# Side-chain replacements in a minibinder for a DUF1203 protein

The target was a DUF1203 domain-containing protein from Burkholderiales.

Target sequence: MDFRILGLDPAPFRPMFTMTDERLRELGALRVRIDSPRSAPDRITLDDAAPGETVLLLNHVHLEVESPYRGTHAIYVRENGGERFDRVNEVPSALRGRMLSVRAFDAAGMMVDADLVEGDRIEALIERLFAPPSVTYLQVHFARRGCYAARVERAAESSMTRS

Starting binder: GDDDDDDDEEEEKQEMKKNLLDFAEYLIDQFKEDGDEDNVKLVKERKEEIKNEDQSYDEFFKFHKFLLRMNAKR

Predicted complex (target, then binder):
Amino acid sequence: MDFRILGLDPAPFRPMFTMTDERLRELGALRVRIDSPRSAPDRITLDDAAPGETVLLLNHVHLEVESPYRGTHAIYVRENGGERFDRVNEVPSALRGRMLSVRAFDAAGMMVDADLVEGDRIEALIERLFAPPSVTYLQVHFARRGCYAARVERAAESSMTRS
Amino acid sequence: GDDDDDDDEEEEKQEMKKNLLDFAEYLIDQFKEDGDEDNVKLVKERKEEIKNEDQSYDEFFKFHKFLLRMNAKR
Repeated sequence: MDFRILGLDPAPFRPMFTMTDERLRELGALRVRIDSPRSAPDRITLDDAAPGETVLLLNHVHLEVESPYRGTHAIYVRENGGERFDRVNEVPSALRGRMLSVRAFDAAGMMVDADLVEGDRIEALIERLFAPPSVTYLQVHFARRGCYAARVERAAESSMTRS
Repeated sequence: GDDDDDDDEEEEKQEMKKNLLDFAEYLIDQFKEDGDEDNVKLVKERKEEIKNEDQSYDEFFKFHKFLLRMNAKR
């Protein structure tokens, strides 16, 4: 099956990058300077911020549902990391080399399956978790600290793929 | 001088305003996709208030909180 991995849209975060540190604290957010490689996976580009970059650390509602699985977690976002990750059948660099918790949800926002996988091997787990038609999307978390990473959807088949 | 300081402050306000209007447009598009015409209308009205009036940074901050609340409801 074809799958689509999505980073967050940058639009909700752009107003925050020009705020003072005081205004950011009022929103429960922090400006953080990154000093180590591979220490701050950005949720917009799904790539790691480089040492010397400044990013935001903020609480994000990653699962806004009426079920008991309603959830928030701290995420990093970088201002000038590039385009939002939105690719079919491509695994972003932030997920590779990391242990991931992949969680499957139905339309009611109930978690109906989950498993752990190394990010370099995520494709087979995505296929298995999407096998039941009731699963409408997946959410990926970094397993060590549990932080939300990315959304996974089934990719729509293109009419141009007929042969 | 004072003119230089005013230009810097005005430029920062215009950038904040642009970013807030872009966020509002993102939400309008999302609510349109969801078929939620009431929230399309609500966000459009608040967007036009910000677009057409000279606003303080406090009003921009209040508008951003409104947009974040609307985004969380999706």

All structures and binding changes here were computed predictions, not confirmed by measurement.

## 1. Asparagine 19 to threonine

Asn19, in the binder's first helix, rested against the target's Arg14 and Pro15. Of the two designs, the running best (still the starting sequence) was the better predicted binder. The variant had no reliable bound pose, perhaps because threonine's branched side chain suits a helix poorly.

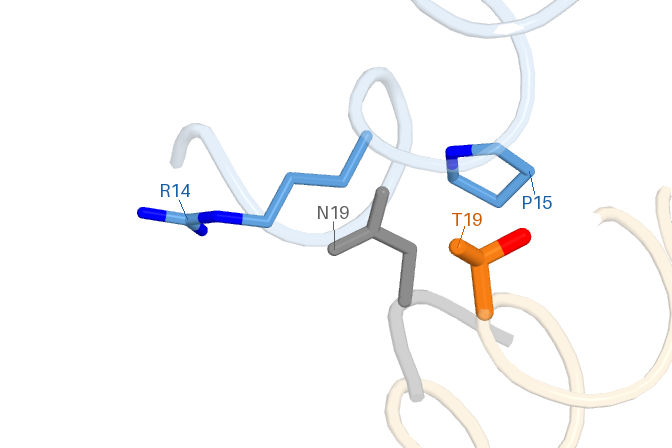
Asparagine 19 to threonine near target Arg14 and Pro15, with the old side chain gray, the new one orange and target residues blue. Dashes in these pictures mark polar contacts in a single prediction; the text goes by what most predictions agree on, which may be fewer bonds.

## 2. Phenylalanine 23 to tryptophan

Phe23, one turn along that helix, lay against the target's Ala11 and Pro12. Swapped into the running best, tryptophan impaired predicted binding. The complex could not be modelled confidently, and the double ring may have been too bulky.

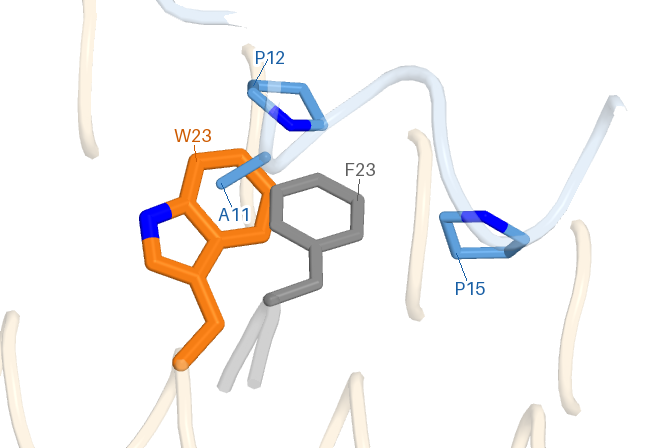
Phenylalanine 23 to tryptophan, with target Ala11, Pro12 and Pro15.

## 3. Phenylalanine 23 to tyrosine

This replacement added only a hydroxyl to the ring touching target Ala11 and Pro12. The prediction was weakened binding relative to the running best. Again no dependable pose emerged, suggesting that this nonpolar patch had little tolerance for extra size or polarity.

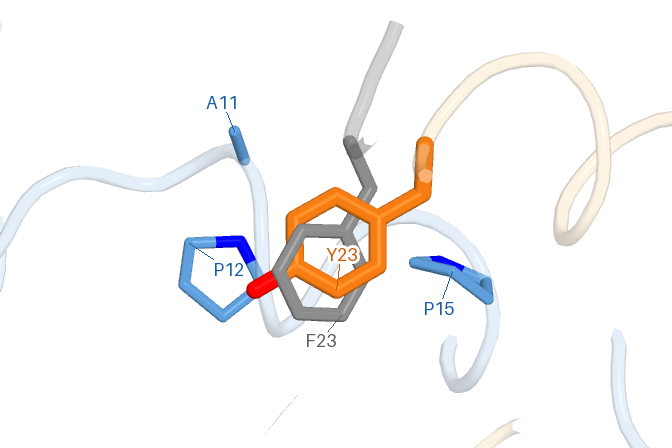
Phenylalanine 23 to tyrosine, with target Ala11, Pro12 and Pro15.

## 4. Leucine 20 to methionine

Leu20, also in the first helix, touched the target's Pro15. As far as predicted binding went, methionine was about neutral, and leucine stayed. Met20 kept the same contact, so one hydrophobic side chain apparently stood in for the other.

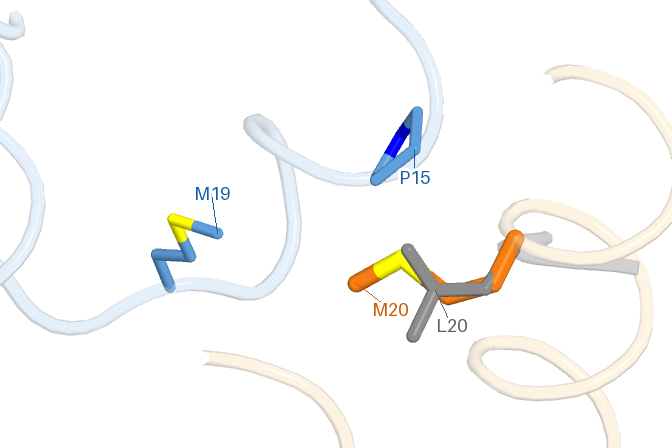
Leucine 20 to methionine, with target Pro15 and Met19.

## 5. Glutamate 12 to arginine

Glu12, early in the binder's first helix, had no consistent target contact. Predicted binding went up, and this variant became the running best. Arg12 had no consistent contact either, so the contacts did not explain the gain. Reversing a charge in this very acidic stretch may have eased repulsion within the binder.

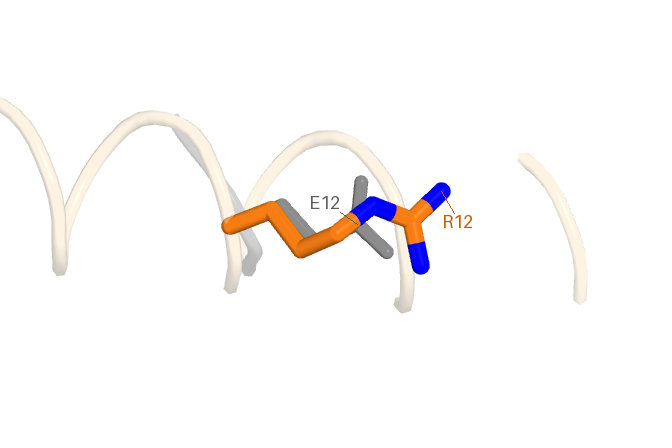
Glutamate 12 to arginine, with no target residue close enough to draw.

## 6. Asparagine 19 to threonine, alongside Arg12

In the new running best, Asn19 hydrogen-bonded to the backbone of target Arg14 and still lay against Arg14 and Pro15. Against the target, threonine made for a far worse predicted binder. No trustworthy pose was found, and the shorter side chain probably could not reproduce the amide's hydrogen bond.

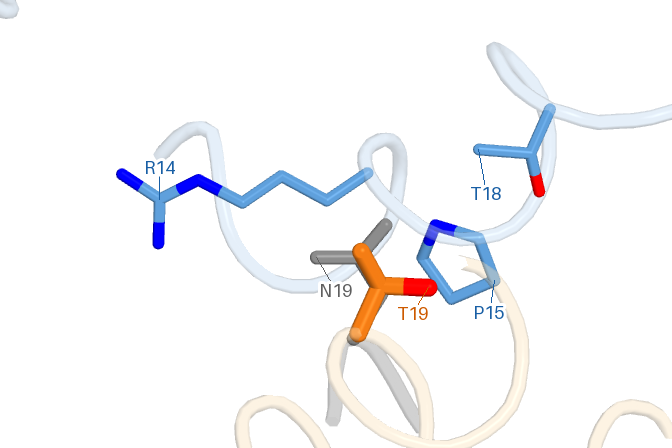
Asparagine 19 to threonine, with target Arg14, Pro15 and Thr18.

## 7. Asparagine 19 to tryptophan

Here a large aromatic replaced the amide bonded to the target's Arg14 backbone. Between this variant and the running best, the prediction favored the running best. Trp19 still touched Arg14 and Pro15 but lacked the hydrogen bond. With the threonine results, this suggested that asparagine's particular shape and polarity mattered.

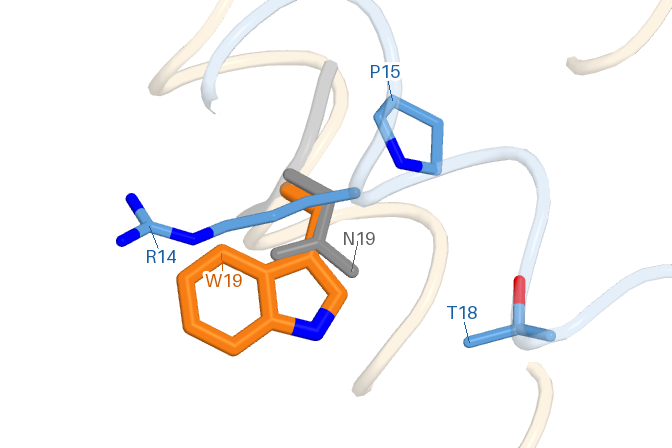
Asparagine 19 to tryptophan, with target Arg14, Pro15 and Thr18.

## 8. Phenylalanine 61 to leucine

Phe61, in the binder's third helix, nestled against the target's Met19, Arg23 and Leu27. Introducing leucine impaired modelled binding. The variant's placement was uncertain, and a smaller side chain plausibly could not span those three residues.

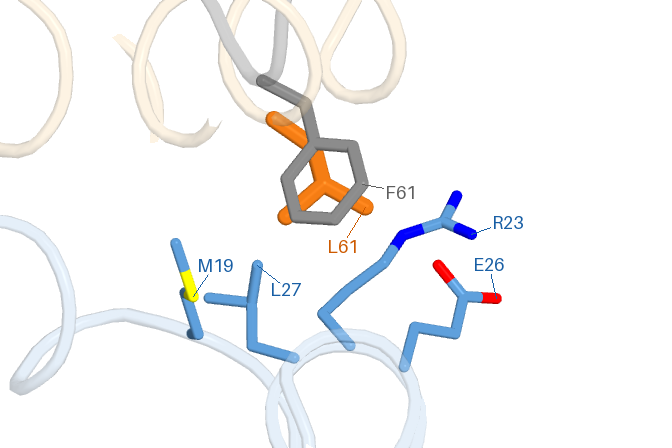
Phenylalanine 61 to leucine, with target Met19, Arg23, Glu26 and Leu27.

## 9. Leucine 68 to aspartate

Leu68, further along the third helix, only grazed the target's Leu27. Binding was predicted to weaken relative to the running best. There was no convincing pose to inspect, but aspartate is a poor helix former and would have put a charge beside a hydrophobic residue.

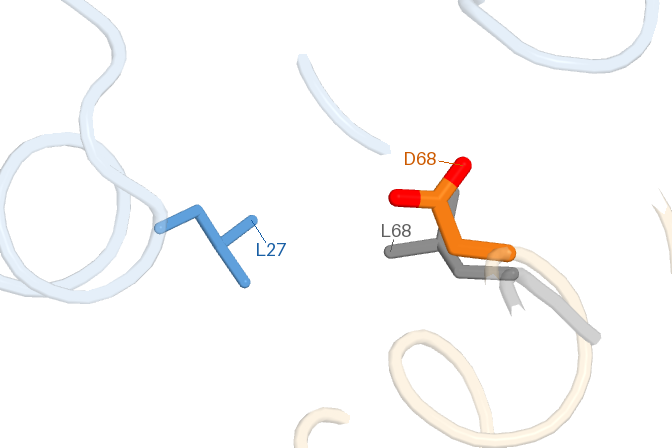
Leucine 68 to aspartate, with target Leu27.

## 10. Alanine 72 to phenylalanine

Ala72, near the binder's C-terminus, brushed the target's Glu64 and Arg70. For predicted binding, phenylalanine was detrimental. The complex was not confidently modelled, and a large nonpolar ring may have fitted badly beside those charged residues.

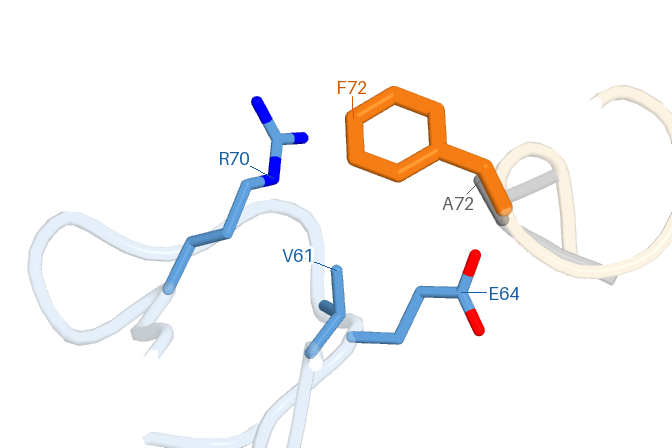
Alanine 72 to phenylalanine, with target Val61, Glu64 and Arg70.

## 11. Phenylalanine 61 to methionine

This step put a flexible chain in place of the ring contacting target Met19, Arg23 and Leu27. Predicted binding went down. Like leucine, methionine gave no reliable pose, suggesting that the site needed a broad, flat ring as well as hydrophobicity.

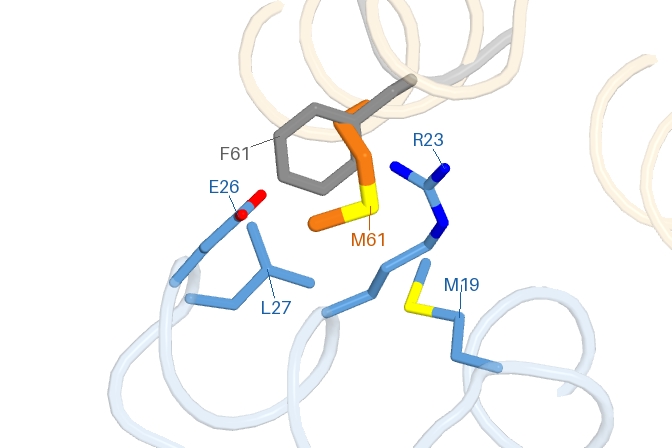
Phenylalanine 61 to methionine, with target Met19, Arg23, Glu26 and Leu27.

## 12. Methionine 16 to leucine

The binder's Met16, in the first helix, leaned on the target's Met19. Leucine made for a better predicted binder and joined Arg12 in the running best.

Leu16 touched target Pro15 instead, where its less flexible side chain may have settled more readily. That explanation was tentative, because other changes looked unfavorable. The binder's Asp58 lost its salt bridge to target Arg23, and its Lys65 came near that like charge. Binder Phe61 and His64 also lost contact with target Leu27 and Met16, respectively.

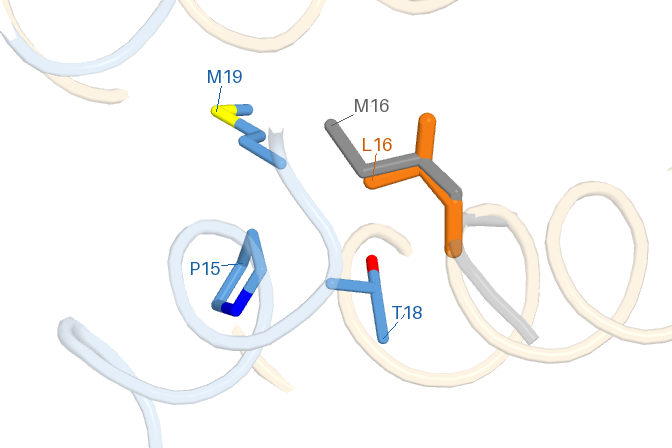
Methionine 16 to leucine, with target Pro15, Thr18 and Met19.

## 13. Leucine 20 to alanine

This replacement trimmed a side chain resting on target Pro15 to a methyl group. Neither design was clearly the better predicted binder, so leucine was kept.

Ala20 hardly reached Pro15. Elsewhere, binder Tyr57 met target Arg23, Asp58 regained its salt bridge, Lys65 moved away from Arg23, and Phe61 touched target Glu26. Either these shifts offset the loss or, as the methionine result also allowed, position 20 was undemanding.

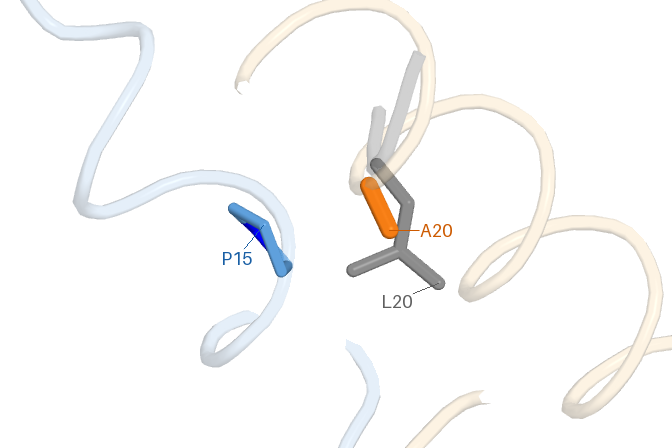
Leucine 20 to alanine, with target Pro15.

## 14. Glutamate 15 to asparagine

Glu15, in the binder's first helix, lay against the target's Thr18. Placed in the running best, asparagine impaired predicted binding. Asn15 held no lasting target contact, probably because it was too short, though the lost charge or lower helix propensity could also have mattered.

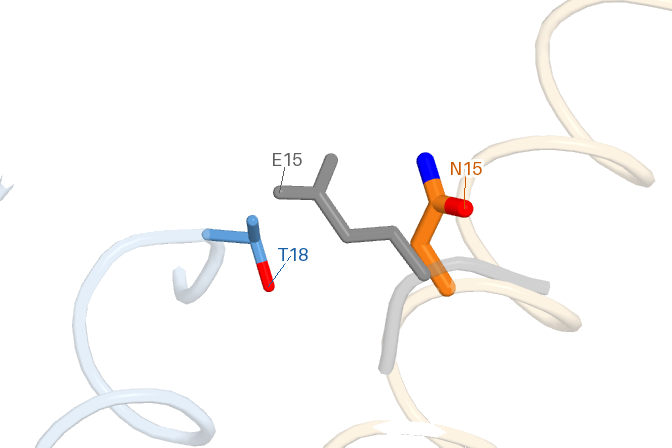
Glutamate 15 to asparagine, with target Thr18.

## 15. Histidine 64 to tyrosine

His64, in the binder's third helix, contacted the target's Pro15 and Met19. The prediction was improved binding, and tyrosine was carried forward with Arg12 and Leu16.

Tyr64 kept both contacts, added target Met16 and Leu27, and hydrogen-bonded to the backbone of target Pro12, as histidine had in the starting design. Its larger ring likely filled this hydrophobic site better while its hydroxyl reached the backbone. The binder's Asp58 also recovered its salt bridge to target Arg23, Lys65 moved clear of that arginine, and Phe61 gained target Glu26 and Leu27.

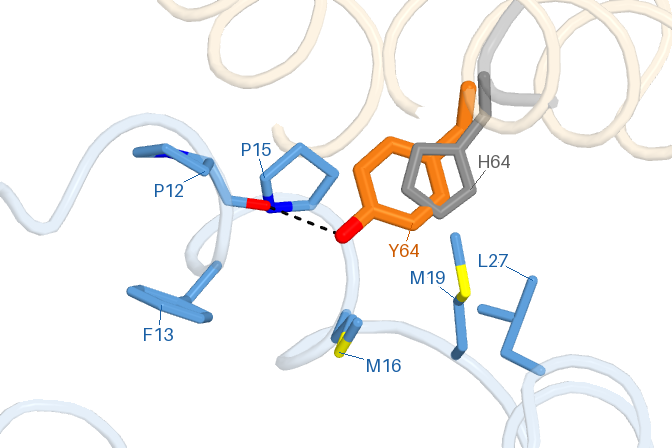
Histidine 64 to tyrosine, with target Pro12, Phe13, Pro15, Met16, Met19 and Leu27.

## 16. Tyrosine 57 to glutamate

Tyr57, in the binder's third helix, made a backbone hydrogen bond to target Arg23. In terms of predicted binding, glutamate was roughly neutral, and tyrosine stayed. Glu57 made no persistent target contact despite the nearby positive charge, so the original bond probably contributed little.

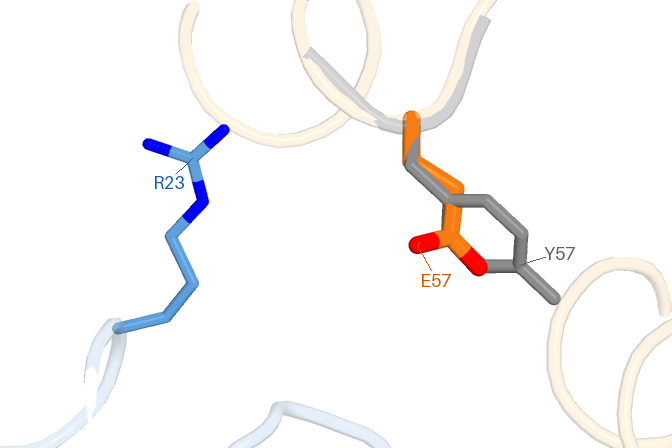
Tyrosine 57 to glutamate, with target Arg23.

## 17. Phenylalanine 23 to glutamine

The binder's Phe23 now covered the target's Ala11, Pro12 and Pro15. Predicted binding fell sharply with glutamine. As with tryptophan and tyrosine, no credible pose emerged. All three results pointed to a patch suited to a wholly nonpolar ring of phenylalanine's size.

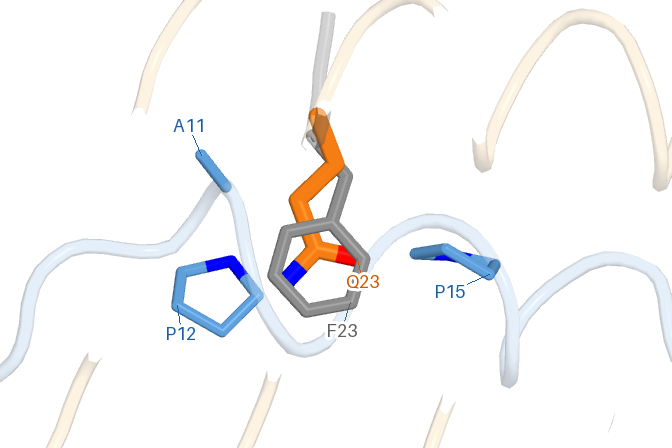
Phenylalanine 23 to glutamine, with target Ala11, Pro12 and Pro15.

## What this target wants from a binder

The best design combined glutamate 12 to arginine, methionine 16 to leucine and histidine 64 to tyrosine. It was predicted to bind far better than the start, with a confidently modelled interface.

Final binder: GDDDDDDDEEERKQELKKNLLDFAEYLIDQFKEDGDEDNVKLVKERKEEIKNEDQSYDEFFKFYKFLLRMNAKR

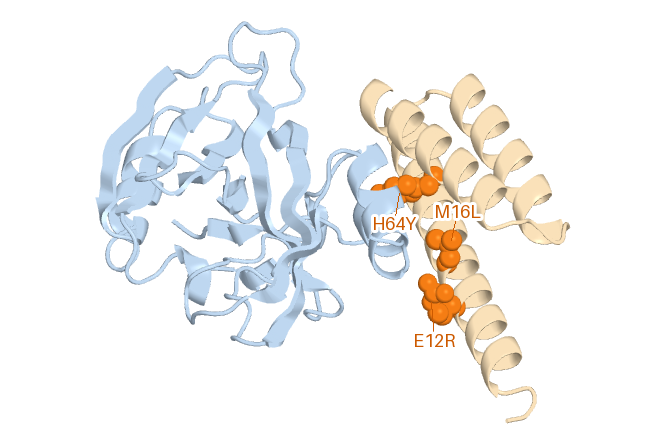
The whole final complex, with the target pale blue, the binder pale orange and side chains that differ from the start as orange spheres.

The predictions favored covering the target's helical surface from Ala11 to Leu27 with three aromatic binder residues. Phe23 sat on target Ala11, Pro12 and Pro15. Phe61 spanned target Met19, Arg23, Glu26 and Leu27, and Tyr64 combined hydrophobic packing with a hydrogen bond to the target's Pro12 backbone.

Around those rings, they favored the binder's compact, hydrophobic Leu16 on target Pro15, the small amide of Asn19 beside target Arg14, and the longer Glu15 against target Thr18. Arginine was preferred at binder position 12 and, in the final model, hydrogen-bonded to the target's Thr18 backbone. Binder Tyr26, Asp58 and Lys65 also made contacts but were never varied, while positions 20 and 57 tolerated the replacements tried.

The predictions argued against larger or more polar side chains at binder position 23, nonaromatic ones at 61, threonine or tryptophan at 19, asparagine at 15, aspartate at 68 and phenylalanine at 72.